# Tuning a nanobody against a helix-turn-helix domain protein

Target, a helix-turn-helix domain protein from Runella slithyformis: MEDLSIKVRKLREVYGYSQESVAYQMGISQAAYSKKERGKTRFTFTCIETLAKVYELSFMELVSLSTQTLLIRAIEANKFDAAA

Starting nanobody, numbered sequentially rather than by an antibody scheme: QVKLQESGGGLVQPGESLTLSCAVSVRISSIPLMGWYRQAPGKQREMVASIRGDRPLDYLDSVKGRFTVSRDNTKNTVKLQMNSLKPEDTAIYYCNAVDIEDLYADNYWGQGTQVTVSS

The predicted pose of the binder on its target:
């Protein structure tokens, strides 16, 4: 069992995104997004689908791959982008 | 405890077909998301195909048109039909089921089945 709130928070932090930026991409308020990261509101399929698009993941990859796996891939992507 | 068991792997020649099957220990209709991953030696595990309910969601680009994922609630299985197999498809294939409940994703993985396509 893996906490989706923690996973999406860590992904956002590694990508260097603000909560406001992610909320904008999801079409919700920053306050509503903050509640999701703090574990106060449920992750719907639409919410997960939209979050997956933010990080250029499929729905399946976001929910099935471990947080560690996703963070390693994100760090490698940022490292490659930074070099460019 | 949810258990997944893959079957159908083996050694085949290029261009041949295999059907992978994943048997599920609980009613598959209660698990909305399932799929197949594969991992070749020295490579990261990659998503091959996913299905939500009876509707396929995504396929890995390199397998589109060759692989088909399907779900049979009456037999409590998920299948991966693999046609036109290539040496690049050689990997351990894993069945995955995800149950999303409130704030948590419960992931279940099979032990894997080896698919080897001779070069």
């Amino acid at each position: 069992m893996e906490d989706l709130s923690i996973k999406v928070r860590k992904l956002r932090e590694v990508y260097g995104y603000s909560q406001e930026s992610v909320a904008y991409q999801m079409g919700i308020s920053q306050a509503a997004y903050s509640k999701k990261e703090r574990g106060k509101t449920r992750f719907t399929f639409t919410c997960i689908e939209t979050l997956a698009k933010v990080y250029e993941l499929s729905f399946m990859e976001l929910v099935s791959l471990s947080t560690q796996t996703l963070l390693i891939r994100a760090i490698e992507a940022n490292k490659f982008d930074a070099a460019a | 405890q949810v258990k997944l068991q893959e079957s159908g792997g083996g050694l085949v020649q290029p261009g041949e077909s295999l059907t992978l099957s994943c048997a599920v220990s609980v009613r598959i209709s209660s698990i909305p998301l399932m799929g197949w991953y594969r991992q070749a030696p020295g490579k990261q595990r990659e998503m091959v195909a996913s299905i939500r309910g009876d509707r396929p969601l995504d396929y890995l680009d390199s397998v589109k048109g060759r692989f088909t994922v399907s779900r049979d609630n009456t037999k409590n299985t998920v299948k991966l039909q693999m046609n036109s197999l290539k040496p690049e498809d050689t990997a351990i294939y894993y069945c995955n089921a995800v149950d999303i409940e409130d704030l948590y994703a419960d992931n279940y993985w099979g032990q894997g089945t080896q698919v080897t396509v001779s070069s």

Nothing was measured at the bench: all structures and effects on binding came from a model.

## CDR3 and CDR1

The first candidate carried Y104E, replacing a CDR3 tyrosine that rested on the target's M1 and D3. The predicted verdict was an impaired binder. No reliable pose emerged, but a carboxylate was probably unwelcome beside the acidic D3. The starting design remained the current lead.

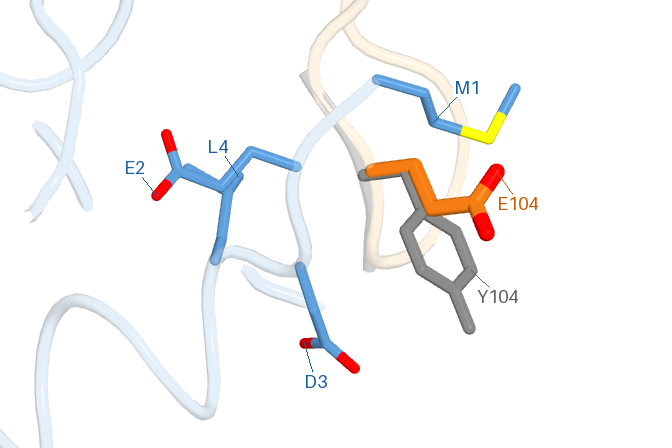
Y104E near target M1, E2, D3 and L4, with the old side chain gray, the new one orange and target residues blue. In every panel, a dashed line is a polar contact in that particular model; the discussion ignores those that don't recur across predictions.

N96W changed a CDR3 asparagine lying against target M60. This form was predicted to perform far worse than the current lead. The model could not place it with confidence; tryptophan may simply have been too large for the site.

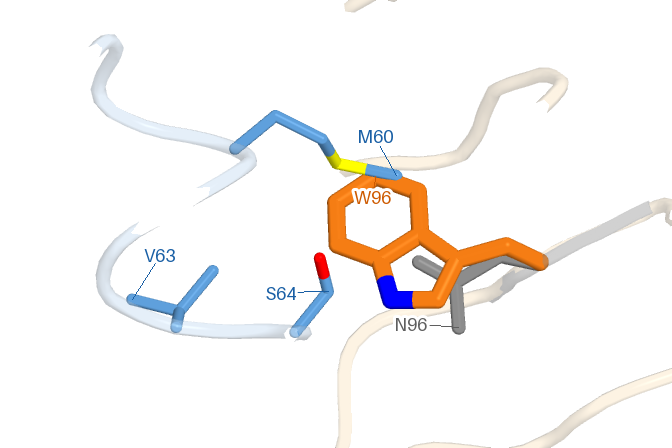
N96W, laid onto the earlier design's pose, with target M60, V63 and S64.

L33I/Y104R paired a mutation in CDR1, where leucine touched target F59 and M60, with another replacement of the tyrosine on M1 and D3. Modelled binding was essentially unchanged, and neither was kept. I33 also reached target F45, while R104 touched only M1, forming no salt bridge with D3.

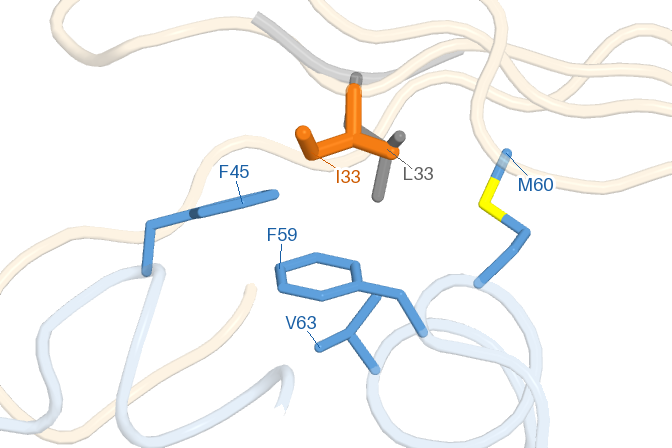
L33I with target F45, F59, M60 and V63.

L33V/L103Y altered the same CDR1 leucine and one in CDR3, which lay on target G39 and F43 and hydrogen-bonded to L4, backbone to backbone. The model judged this an improved binder, and it became the current lead. V33 added target F45, and Y103 kept the leucine's contacts. Better hydrophobic packing was plausible, though neither mutation could be credited alone.

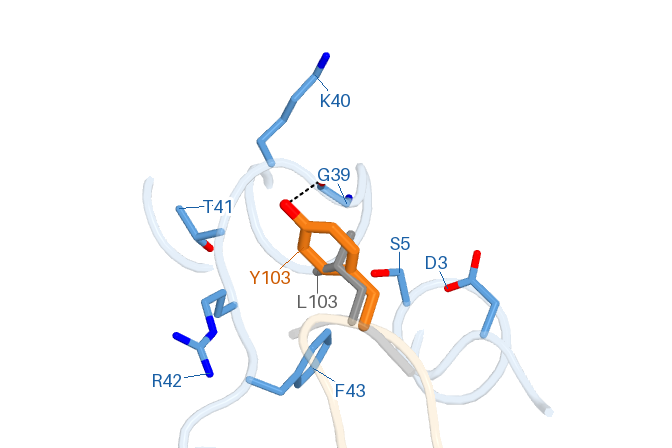
L103Y with target D3, G39, R42 and F43.

Y104D returned to the tyrosine on target M1 and D3. It was expected to bind less well than the current lead. The aspartate still touched M1 but brought its negative charge close to D3, supporting repulsion as the reason both acids fared poorly here.

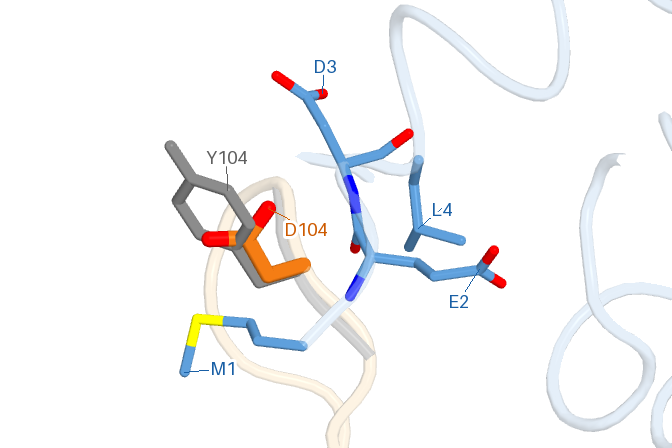
Y104D with target M1, E2, D3 and L4.

M34F replaced a CDR1 methionine that only grazed target M60. Predicted binding stayed about level, and the mutation was left behind. Binder I100 picked up target F45, but the phenylalanine itself remained marginal to the interface, which probably explained the indifference.

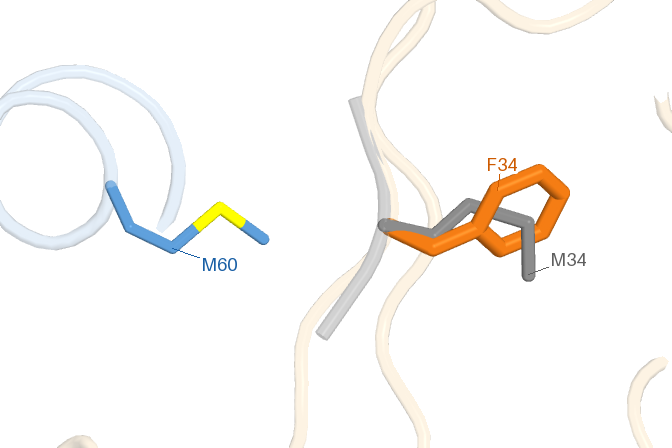
M34F with target M60.

## CDR2 and the far side of CDR3

R52Y changed a CDR2 arginine that leaned on target F45. The computed verdict was an improved binder, and the mutation was carried forward. Tyrosine touched both F45 and F59, and binder Y103 gained contact with target D3. An aromatic ring likely suited the two phenylalanines better than a flexible, charged chain did.

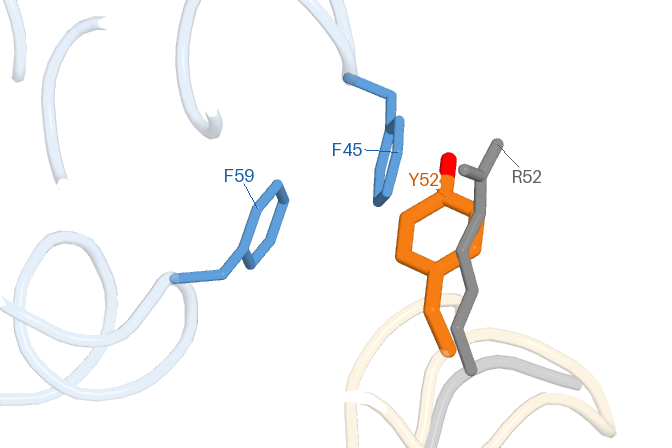
R52Y with target F45 and F59.

A105L enlarged a CDR3 alanine that touched target L4 and shared a backbone hydrogen bond with E2. This candidate outperformed the current lead in the prediction and replaced it. Leucine preserved both interactions and reached target V63, which binder I100 relinquished. It probably filled hydrophobic space that alanine had left open.

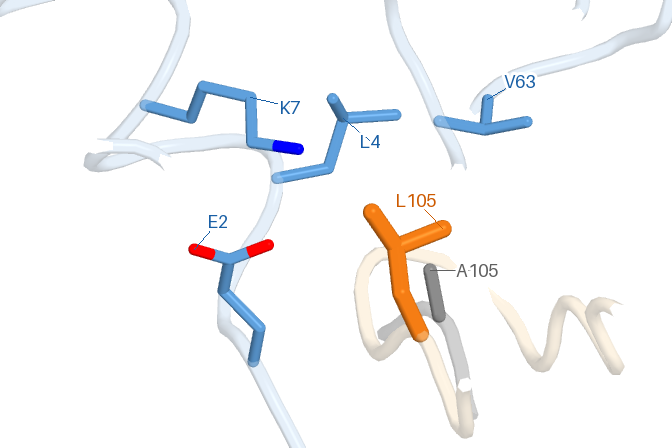
A105L with target E2, L4, K7 and V63.

L57F altered a CDR2 leucine sitting on target F45 and F59. Modelled binding weakened. Phenylalanine had the same partners, and binder N107 gained a hydrogen bond to the backbone of target V63, but binder M47, Y52 and D58 lost target E61, F59 and S58, respectively. The ring may have crowded its neighbors.

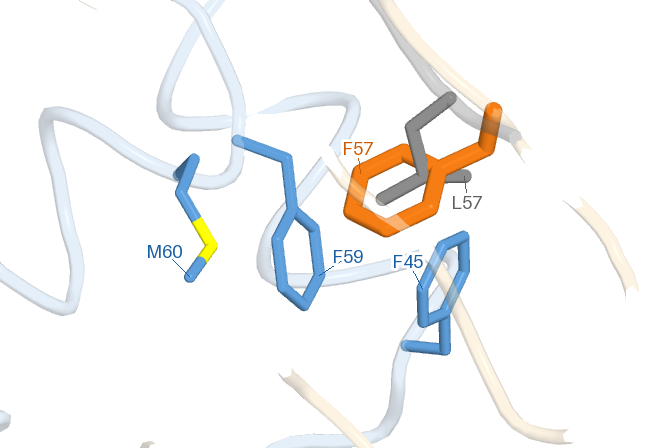
L57F with target F45, F59 and M60.

N107F replaced a CDR3 asparagine that touched target S64 and hydrogen-bonded to its backbone. The prediction was a severely impaired binder. Phenylalanine lay on V63 and S64 but could not supply that bond, and framework Y37 lost its packing against target S64 and L65. These losses apparently outweighed gains elsewhere, including a salt bridge from binder R55 to target E49.

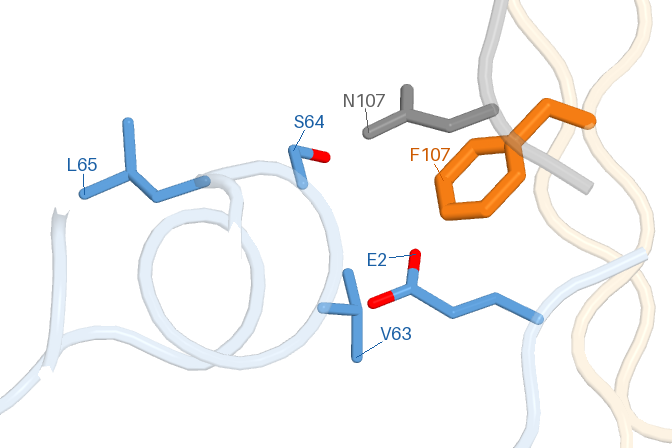
N107F with target V63, S64 and L65.

## The CDR3 tip and the patch around target F45

Y103R changed the tyrosine that lay on target D3, G39 and F43 and bonded to L4 through its backbone. This form was predicted to bind better, and it became the current lead. Arginine retained those contacts and added a salt bridge to D3 and a hydrogen bond to the G39 backbone. Either might have helped, although neighboring contacts shifted too.

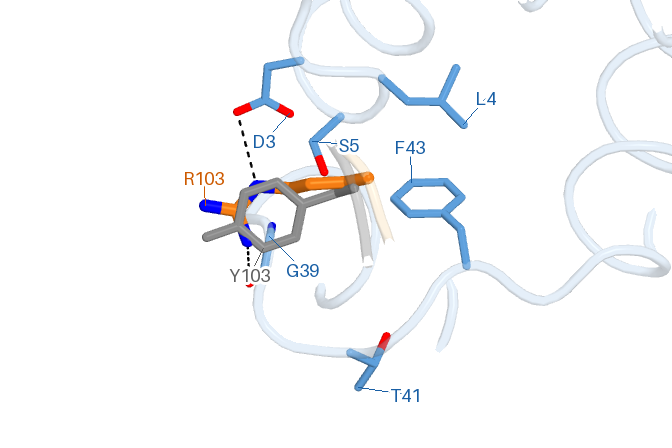
Y103R with target D3, L4, G39 and F43.

R103D reversed the charge of that arginine, the partner of target D3 and G39. Computed binding was about the same, so arginine stayed. Aspartate kept the L4 bond, lay against target R42 and F43, and hydrogen-bonded to the F43 backbone, while binder D102 formed a salt bridge with R42. The bridge to D3 thus seemed replaceable by other polar contacts.

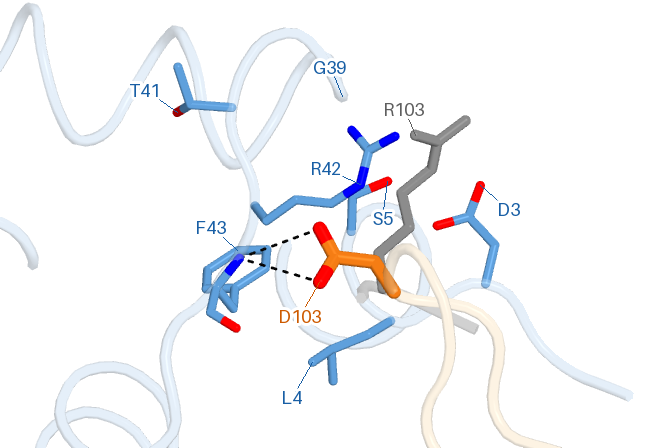
R103D with target D3, L4, R42 and F43.

P32D/L57N/R103N changed a CDR1 proline with no stable target contact, the leucine on target F45 and F59, and the arginine bridging to D3. The model called it an improved binder, and all three mutations were kept. D32 touched F45, N57 made no lasting contact, and binder Y52 regained F59 and hydrogen-bonded to target E49. N103 held the L4 bond and added bonds to the target backbone at T41 and F43. These polar contacts may have helped, but the mutations' contributions could not be separated.

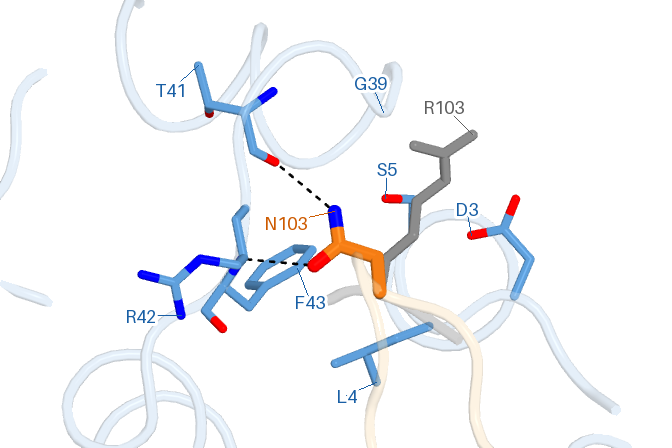
R103N with target L4, T41, R42 and F43.

Y52H replaced the tyrosine that touched target F45, E49 and F59 and hydrogen-bonded to E49. Its predicted performance was on a par with the current lead, which stood. Histidine lost E49 but kept both phenylalanines, suggesting that covering them mattered more than the hydrogen bond.

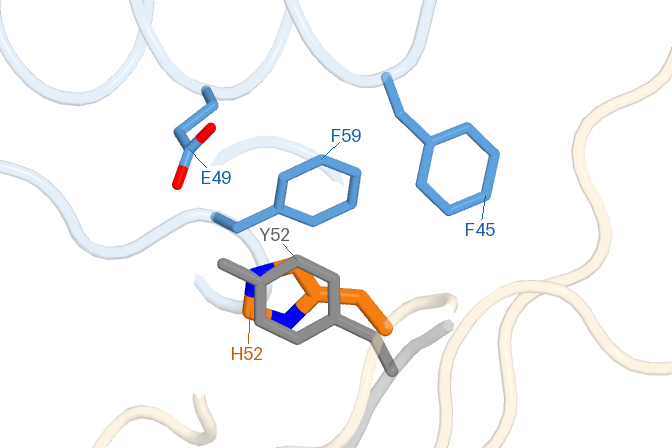
Y52H with target F45, E49 and F59.

N103W changed the asparagine bonded to the target backbone at L4, T41 and F43. The complex showed impaired binding in the model. Tryptophan kept the L4 bond and spread across G39, K40, T41 and F43, but lost the other hydrogen bonds. Added bulk seemed a poor substitute for polar contacts with this loop.

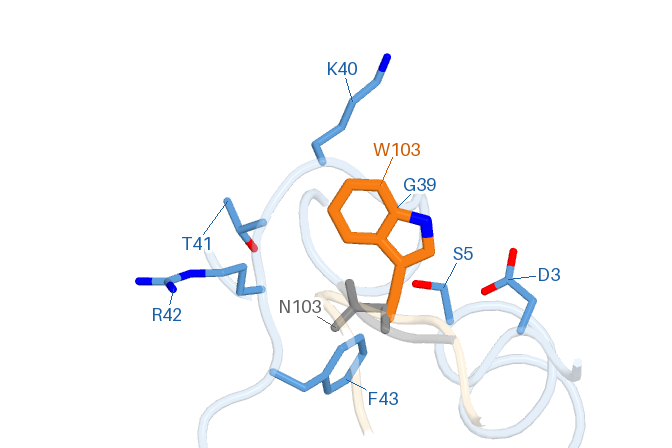
N103W with target G39, K40, T41 and F43.

## CDR2 and the middle of CDR3

Y52K/D102G/D106N altered the tyrosine on target F45, E49 and F59, along with CDR3 aspartates that just brushed target R42 and M1, respectively. The predicted verdict was an equivalent binder, and none was adopted. Lysine covered the tyrosine's partners without its hydrogen bond, while G102 and N106 stayed peripheral. A ring at 52 therefore appeared dispensable in this setting, and the contacts did not fully explain why tyrosine had earlier beaten arginine.

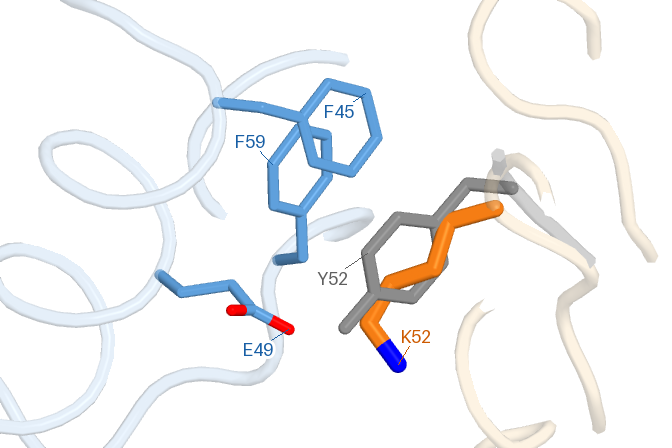
Y52K with target F45, E49 and F59.

V98A/I100Y changed a CDR3 valine resting on target V63 and S64 and an isoleucine touching F59. This form was expected to bind far worse than the current lead. A98 scarcely reached V63, while Y100 left F59 for L4, F45, I48 and a hydrogen bond to the F43 backbone. Binder Y52 and R55 also lost contacts with target E49. A cavity, an oversized ring or both could have been responsible.

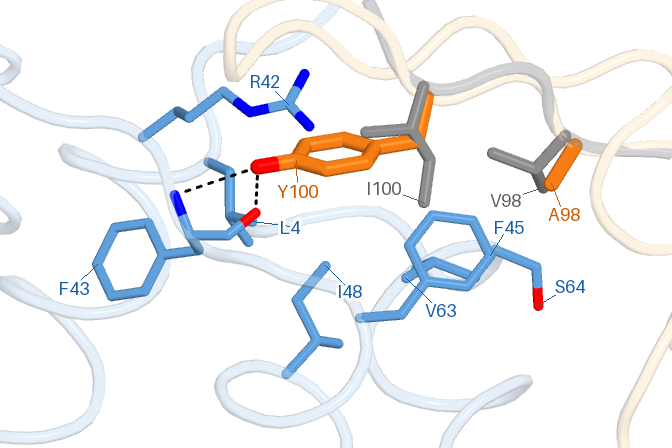
V98A/I100Y with target L4, F43, F45, I48, V63 and S64.

R55F replaced a CDR2 arginine that hydrogen-bonded to target T46 and formed a salt bridge with E49. Modelled binding hardly changed, and the mutation was not kept. Phenylalanine lay against F45 and E49, perhaps trading polar interactions for packing of similar value.

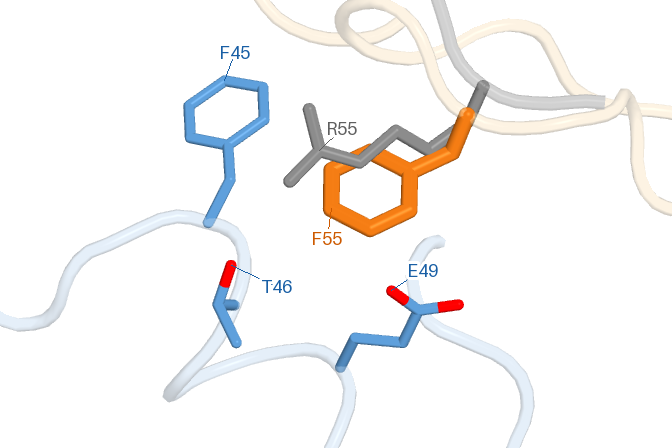
R55F with target F45, T46 and E49.

## What the target wants from a binder

The best design carried P32D/L33V/R52Y/L57N/L103N/A105L and was predicted to bind far better than the start, with a confidently modelled interface.

Its sequence: QVKLQESGGGLVQPGESLTLSCAVSVRISSIDVMGWYRQAPGKQREMVASIYGDRPNDYLDSVKGRFTVSRDNTKNTVKLQMNSLKPEDTAIYYCNAVDIEDNYLDNYWGQGTQVTVSS

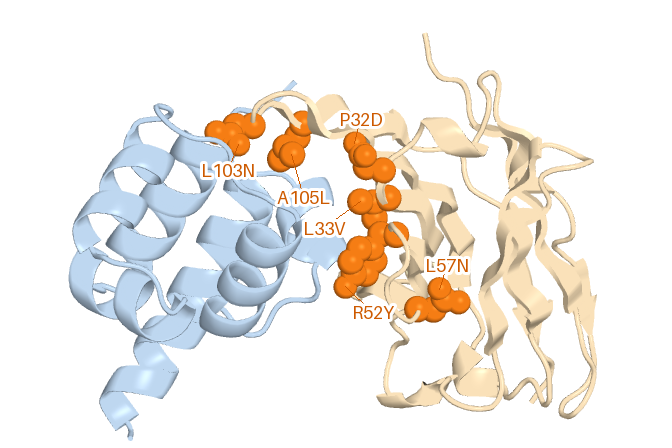
The final complex, with the target pale blue, the binder pale orange and side chains differing from the start as orange spheres.

The predictions favored covering the target's hydrophobic surface at L4, F45, F59, M60 and V63 with moderately sized aliphatic side chains: binder V33, V98, I100 and L105. Tyrosine suited binder position 52, over F45 and F59, although histidine, or lysine alongside other mutations, did about as well. Framework Y37, M47 and W109 extended the interface over target M60, E61 and S64, and Q44 and R45 met target R73; none of these was varied.

They also favored polar anchors. Binder N96 and N107 hydrogen-bonded to target S64, and the backbone at binder 103 and 105 paired with target L4 and E2. Position 103 did best with a polar side chain able to bond to the target backbone between G39 and F43. Binder positions 34 and 55 looked tolerant.

The model disfavored acids at binder 104, beside target D3, and aromatic replacements for N96, L57 and N107, as well as tryptophan in place of N103. Shrinking V98 while enlarging I100 was also predicted to be very costly.